Student: A lone tryptophan sits in a loop of our target, the phenylalanine--tRNA ligase beta subunit from Bacteroidota, or possibly one domain of it. What does the surrounding surface want from a 63-residue minibinder?

Target: MSSGFFHLKGYTEMILSRFGITGKELIVTAENRGWFTEGMRYTAGSLEVASFGKVSKKYLAMFDIRQEVFYAEIDRENLIRLISSRTIRFRELPRYPWVRRDLALLVDKSVKFSQIRDIAFRTERNILREVDLFDLYESKEIGTDKKSYAVSFILHDERQTLTEKNIEKTMNALVKAFERELGATLR

Starting binder: REEERRQLALILPLAKQSSPRKYIVIAIFEFPDGSEQIVILDVERDDSGDPVVVGVVVIRLPR

Here is the predicted structure of the unmutated complex.
């Protein structure tokens, strides 16, 4: 699966999360439209909130388009229905894309997520916009005194598109800070 | 731009006929050199059911 598909999935999920819809409440099914070759449909509270996929080569050929194209559709009406029972405000779409990167951090059980968030914002004060916990994993395999935080980082610059080199520099700095201050191990 | 018009002609008809009156489109175009163009549309259907773009963001990501 190409990086474009995962970028699209990430952008879609980021928008849904701004409306308070997280991965644990999403039901994922296959999307089988005639123009999607690899599609997913996201449902929350029995309402379809998004669908996305790779546009078929058959459809692209009708427009003489040779690039790969990935398309997502987010249902604003159903999002508004879901929001009416929640206290969440709609935000304007960003001029430049938000970039999401995830880390799995193996830490001692005493480490709180707030420590991770505080270190992250101290380490990257310019382009780091959000730090969210989206999964917590514990098992005998990683040790009874350890846990794994799955943490997402949202990077954004209002004045320019972030380069891969900028993103890598920031993520490397974050990992080093977590290792130094928390004894974290990257998983 | 003429490239933008072509992109809109491609992506606006992709929405289901039964799709909501208000929706957001994200389209990512991957070019052969590995760069990406991201088109984000805020779309509302008029009374005839035709899509009307009420907001556009176009972003280019280098390789």

Tutor: We can compare each mutant with its parent, the best design so far. All the structures and binding outcomes are predictions, with no experimental measurements behind them.

Student: Does changing the binder's Lys16 to Gln cost us anything in binding?

Tutor: Yes, predicted binding falls. Lys16, in the binder's helix, forms a salt bridge with target Glu48, though it also lies near the target's positive Arg33 and Arg41. Glutamine makes no lasting contact. The salt bridge probably outweighs that repulsion, and a new hydrogen bond from binder Gln17 to target Trp35 doesn't compensate. We keep Lys16.

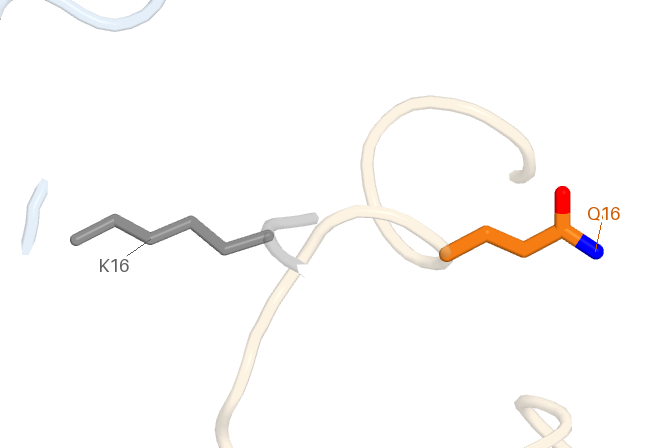
Lys16 to Gln, with the old side chain in gray overlaid on the new pose and the new one in orange; target residues, blue in close-ups, are too distant to appear here. The close-ups each come from a single predicted structure, whose polar contacts are dashed; a bond that most other predictions lack is treated as absent in the text.

Student: Is the Pro20 to Arg mutant an improvement over the parent?

Tutor: Yes, a predicted improvement. This loop proline rests against target Asp75 and Glu77. Arginine forms salt bridges with the target's Glu48, Glu73 and Asp75 and a hydrogen bond with its Ser51. Reaching this acidic patch with a hydrogen-bond donor likely explains the gain, despite the nearby target Arg33 and the loss of binder Arg21's backbone bond to target Glu77. This mutant becomes the parent.

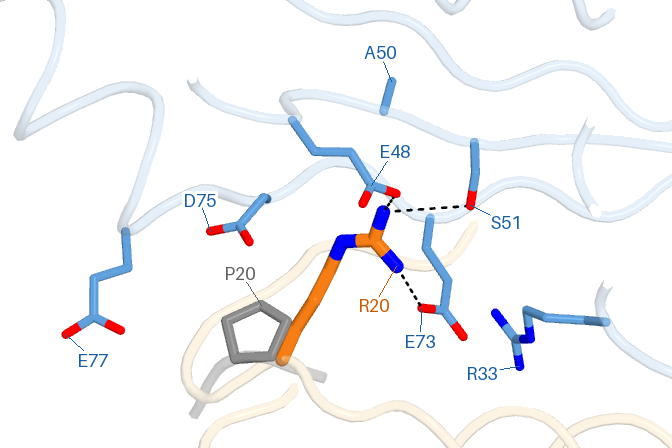
Pro20 to Arg, with target residues including Arg33, Glu48, Ser51, Glu73 and Asp75.

Student: Compare Pro13 to Asp with the parent: which binds more tightly?

Tutor: The mutant, by prediction. Pro13, in the helix, only grazes target Tyr59 and Phe63. Aspartate hydrogen-bonds to Tyr59 and lies against Phe63. Binder Gln17 also gains a hydrogen bond to that tyrosine, while the backbone of binder Leu10 loses its own. The tyrosine's hydroxyl may favor these polar partners, and removing proline may also ease the helix. We carry Asp13 forward with Arg20.

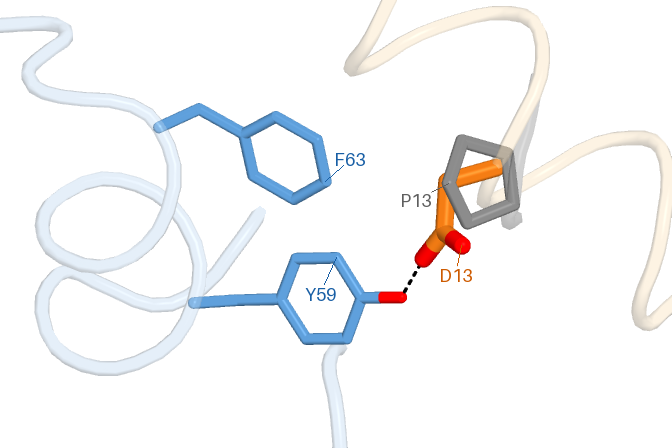
Pro13 to Asp, beside target Tyr59 and Phe63.

Student: Would ordering Phe31 to Asp give me a better binder than I have now?

Tutor: No, expect an equivalent one. Phe31, on the binder's first strand, leans on target Gln67. Aspartate keeps that contact and adds a hydrogen bond, and binder Gln7 and Gln37 also bond to Gln67. Such bonds may merely replace bonds to water. The parent stays.

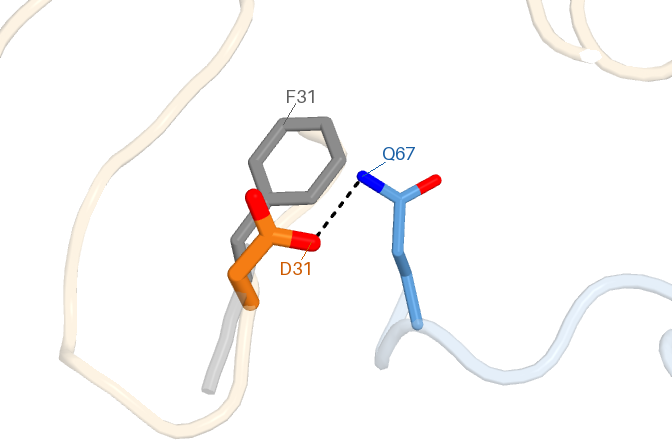
Phe31 to Asp, next to target Gln67.

Student: Does Arg20 to His cost us any binding?

Tutor: No, predicted binding holds. Histidine gives up arginine's salt bridges but still touches target Glu48, Glu73 and Asp75, and hydrogen-bonds to Asp75. Since histidine is often neutral, the advantage over proline may come from filling this patch with a polar side chain, without needing a full positive charge. We keep Arg20.

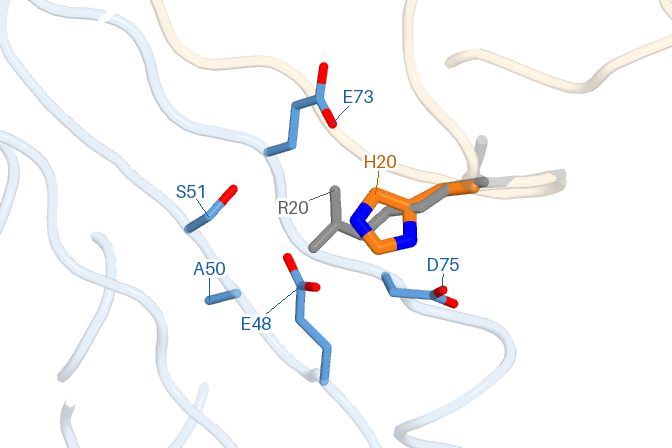
Arg20 to His, among target Glu48, Ala50, Ser51, Glu73 and Asp75.

Student: Is Glu30 to Arg an improvement over the parent?

Tutor: No, it's computed to be on par. Arginine removes the like-charge pairing with target Glu68, trades a hydrogen bond to target Ser2 for one to Ser3, and loses contact with target Phe70. These changes may cancel, and the backbone bond to Glu68 persists either way. Glu30 stays.

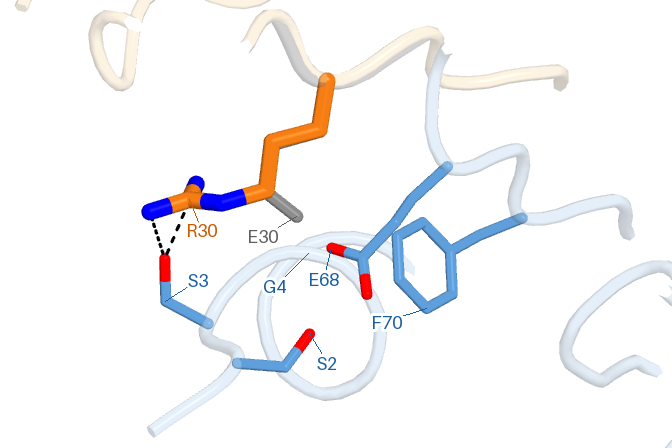
Glu30 to Arg, with target Ser2, Ser3, Gly4, Glu68 and Phe70.

Student: Which binds more tightly, the Leu10 to Ile mutant or the parent?

Tutor: Neither; they look equivalent in the predictions. From the helix, Leu10 nestles among target Tyr59, Phe63, Ile65 and Val69. Isoleucine exchanges Val69 for target Leu60 and keeps the rest. This hydrophobic patch seems to accept either shape, and we retain leucine.

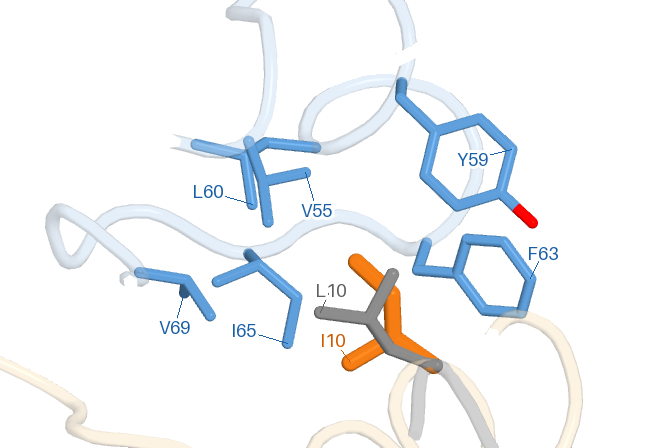
Leu10 to Ile, facing target Val55, Tyr59, Leu60, Phe63, Ile65 and Val69.

Student: Would ordering Leu61 to Ile get me a better binder?

Tutor: No, an equivalent one, as modelled. Either residue, on the binder's third strand, only brushes target Tyr11, so there is probably little to gain or lose from so mild a swap. The parent is unchanged.

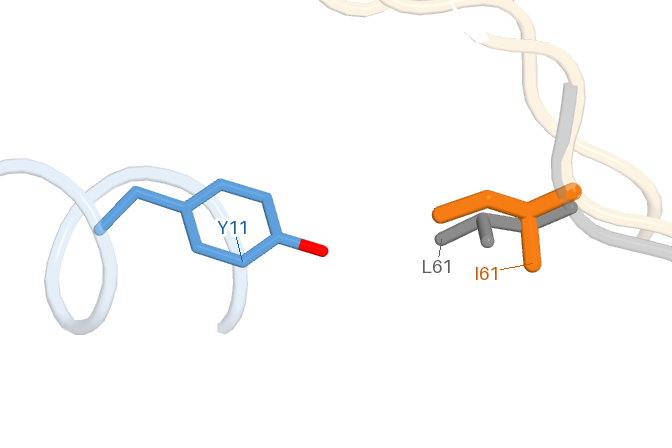
Leu61 to Ile, near target Tyr11.

Student: Do we give up any binding with Glu44 to Lys?

Tutor: No, binding is predicted to hold. Glu44, on the second strand, lies against target Arg76 and forms a salt bridge with it, whereas lysine finds no stable partner. The contacts don't explain why that loss is free, though binder Asp42 also pairs with Arg76 and may suffice. We keep Glu44.

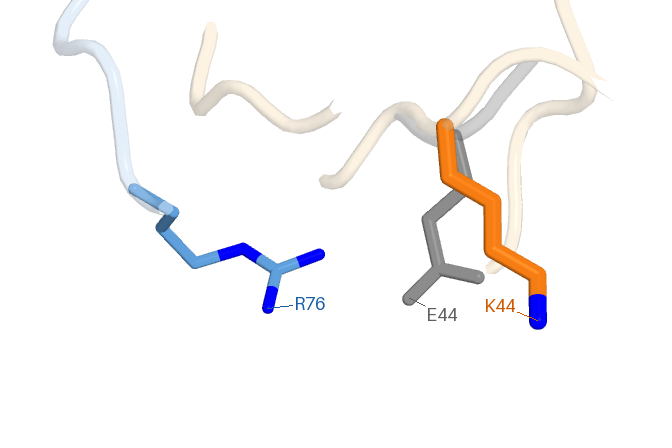
Glu44 to Lys, with target Arg76.

Student: Does the Ile26 to Leu mutant improve on the parent?

Tutor: No, the prediction puts them level. Ile26, on the first strand, touches target Leu8 and pairs its backbone with target Ala72. Leucine does the same and also reaches target Tyr11. Both side chains apparently cover this hydrophobic face adequately, so Ile26 remains.

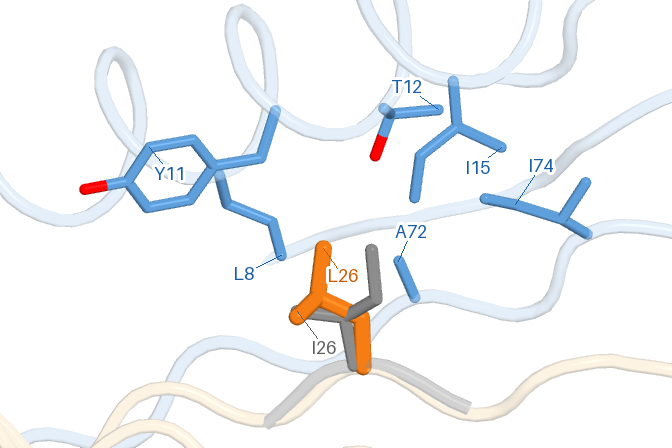
Ile26 to Leu, with target residues including Leu8, Tyr11, Ile15 and Ala72.

Student: Between Glu3 to Ser and the parent, which holds the target more tightly?

Tutor: Neither is predicted to have the edge. Glu3, near the start of the helix, hydrogen-bonds to target Gln67, and the shorter serine makes no persistent contact. That bond seems to be worth little, which fits the lack of benefit from extra bonds to Gln67 earlier. Glu3 stays.

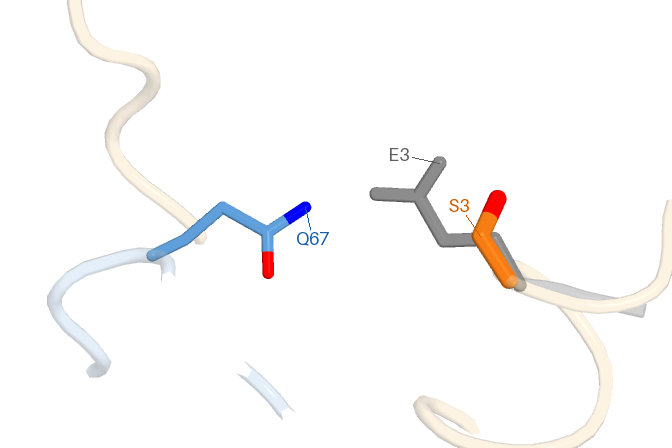
Glu3 to Ser, with target Gln67.

Student: If I order Asp42 to Glu, do I get a better binder?

Tutor: No, you should expect an equivalent one. Both acids form a salt bridge with target Arg76. The longer glutamate also rests against it, and binder Gln17 gains contact with target Trp35. With the charge already paired, extra reach seems to add little. We stay with Asp42.

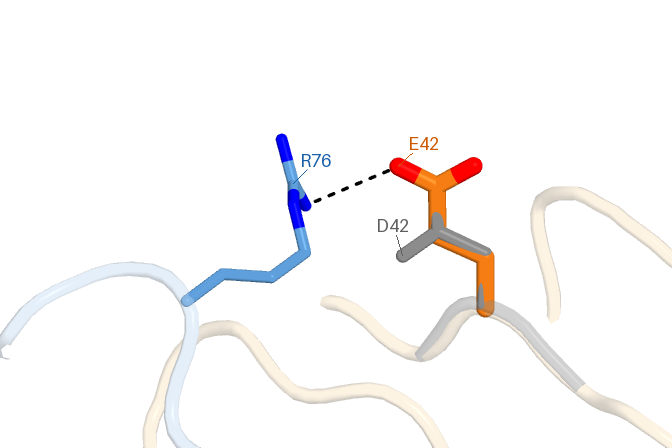
Asp42 to Glu, beside target Arg76.

Student: Does Ala9 to Tyr cost anything in binding?

Tutor: No cost is predicted. Alanine and tyrosine both meet target Phe63 from the helix, and in the mutant binder Arg6 adds a hydrogen bond to that residue's backbone. There appears to be room for a ring but no reward for it, so we keep Ala9.

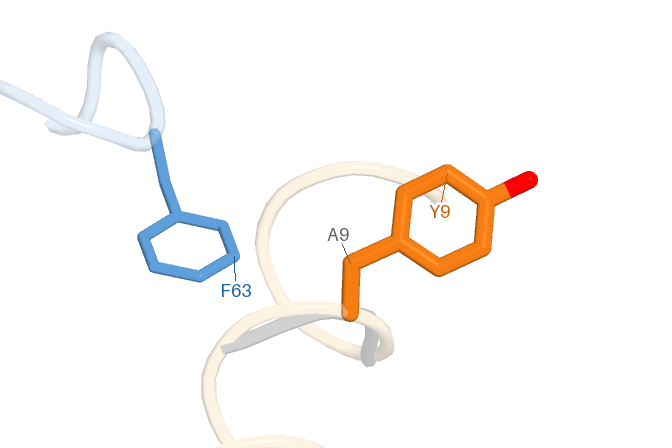
Ala9 to Tyr, against target Phe63.

Student: Is Lys22 to Ala an improvement on the parent?

Tutor: No, it's on par in the modelling. Lys22, on the first strand, touches target Arg76 and makes backbone-to-backbone hydrogen bonds with Arg76 and Glu77. Alanine preserves all of this, while binder Arg21 gains contact with Glu77. That suggests the main chain does the work here. Lys22 is retained.

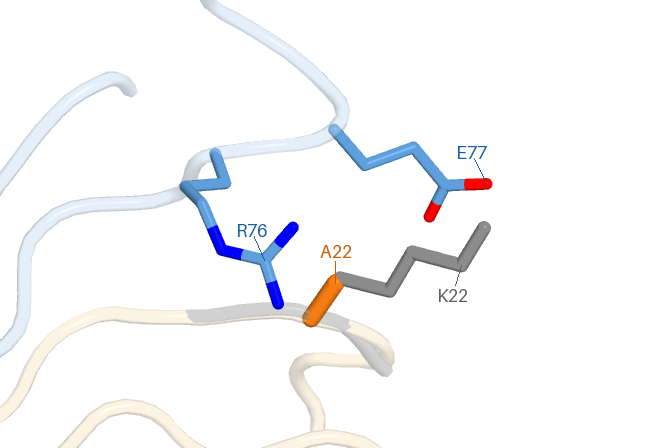
Lys22 to Ala, with target Arg76 and Glu77.

Student: Compare Lys22 to Arg with the parent: which is the tighter binder?

Tutor: Neither; their computed binding is about the same. Arginine keeps lysine's backbone bonds to target Arg76 and Glu77 and puts its positive charge near Arg76 with no evident penalty. Lysine, alanine and arginine all fare alike, again pointing to the backbone. The parent stands.

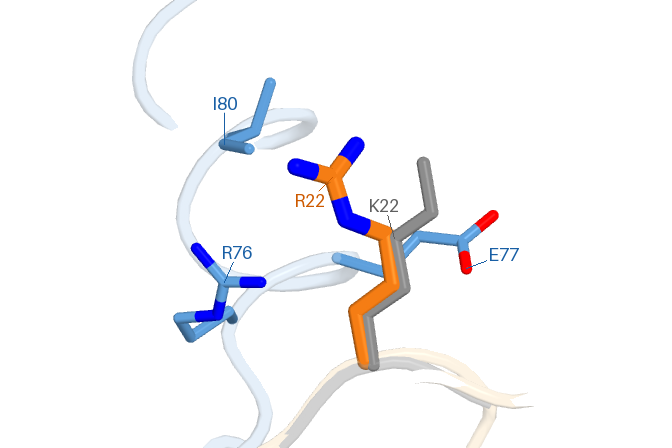
Lys22 to Arg, with target Arg76, Glu77 and Ile80.

Student: Which design comes out best overall?

Tutor: The one carrying Pro20 to Arg and Pro13 to Asp. It is predicted to bind far better than the starting design, and its interface is modelled with confidence.

Final binder: REEERRQLALILDLAKQSSRRKYIVIAIFEFPDGSEQIVILDVERDDSGDPVVVGVVVIRLPR

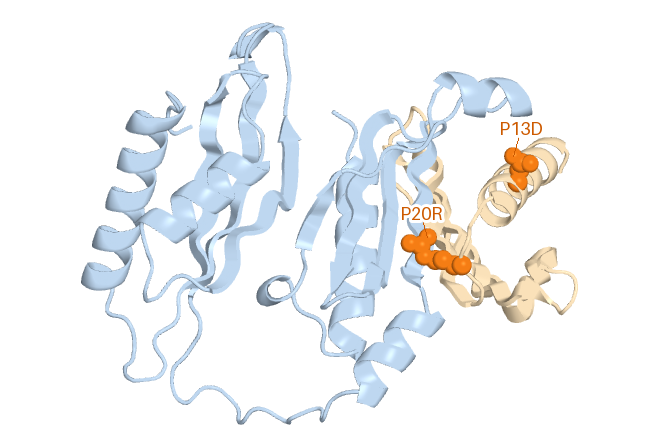
The whole final complex, with the target in pale blue, the binder in pale orange, and binder Asp13 and Arg20 as orange spheres.

Student: So what does this target want from a binder?

Tutor: The predictions favor a strand and a helix working together. Binder residues 22, 24, 26, 28 and 30 pair their backbones with the target between Glu68 and Glu77, while hydrophobic side chains at binder 26 and 28 cover the area around target Leu8 and Tyr11. On the helix, binder Leu10 and Leu14 meet the largely aromatic surface that includes target Trp35, Tyr59, Phe63 and Tyr71. Leucine or isoleucine serves at binder 10 and 26, though Leu14 and Ile28 are untested.

The predicted gains come from polar side chains replacing prolines: aspartate at binder 13, facing target Tyr59, and arginine or histidine at binder 20, facing target Glu48, Glu73 and Asp75. Binder 3, 9, 22, 30, 31, 42, 44 and 61 tolerate the individual mutations tried without improving. The predictions favor keeping binder Lys16 within reach of target Glu48, so avoid glutamine there, and avoid proline at binder 13 and 20.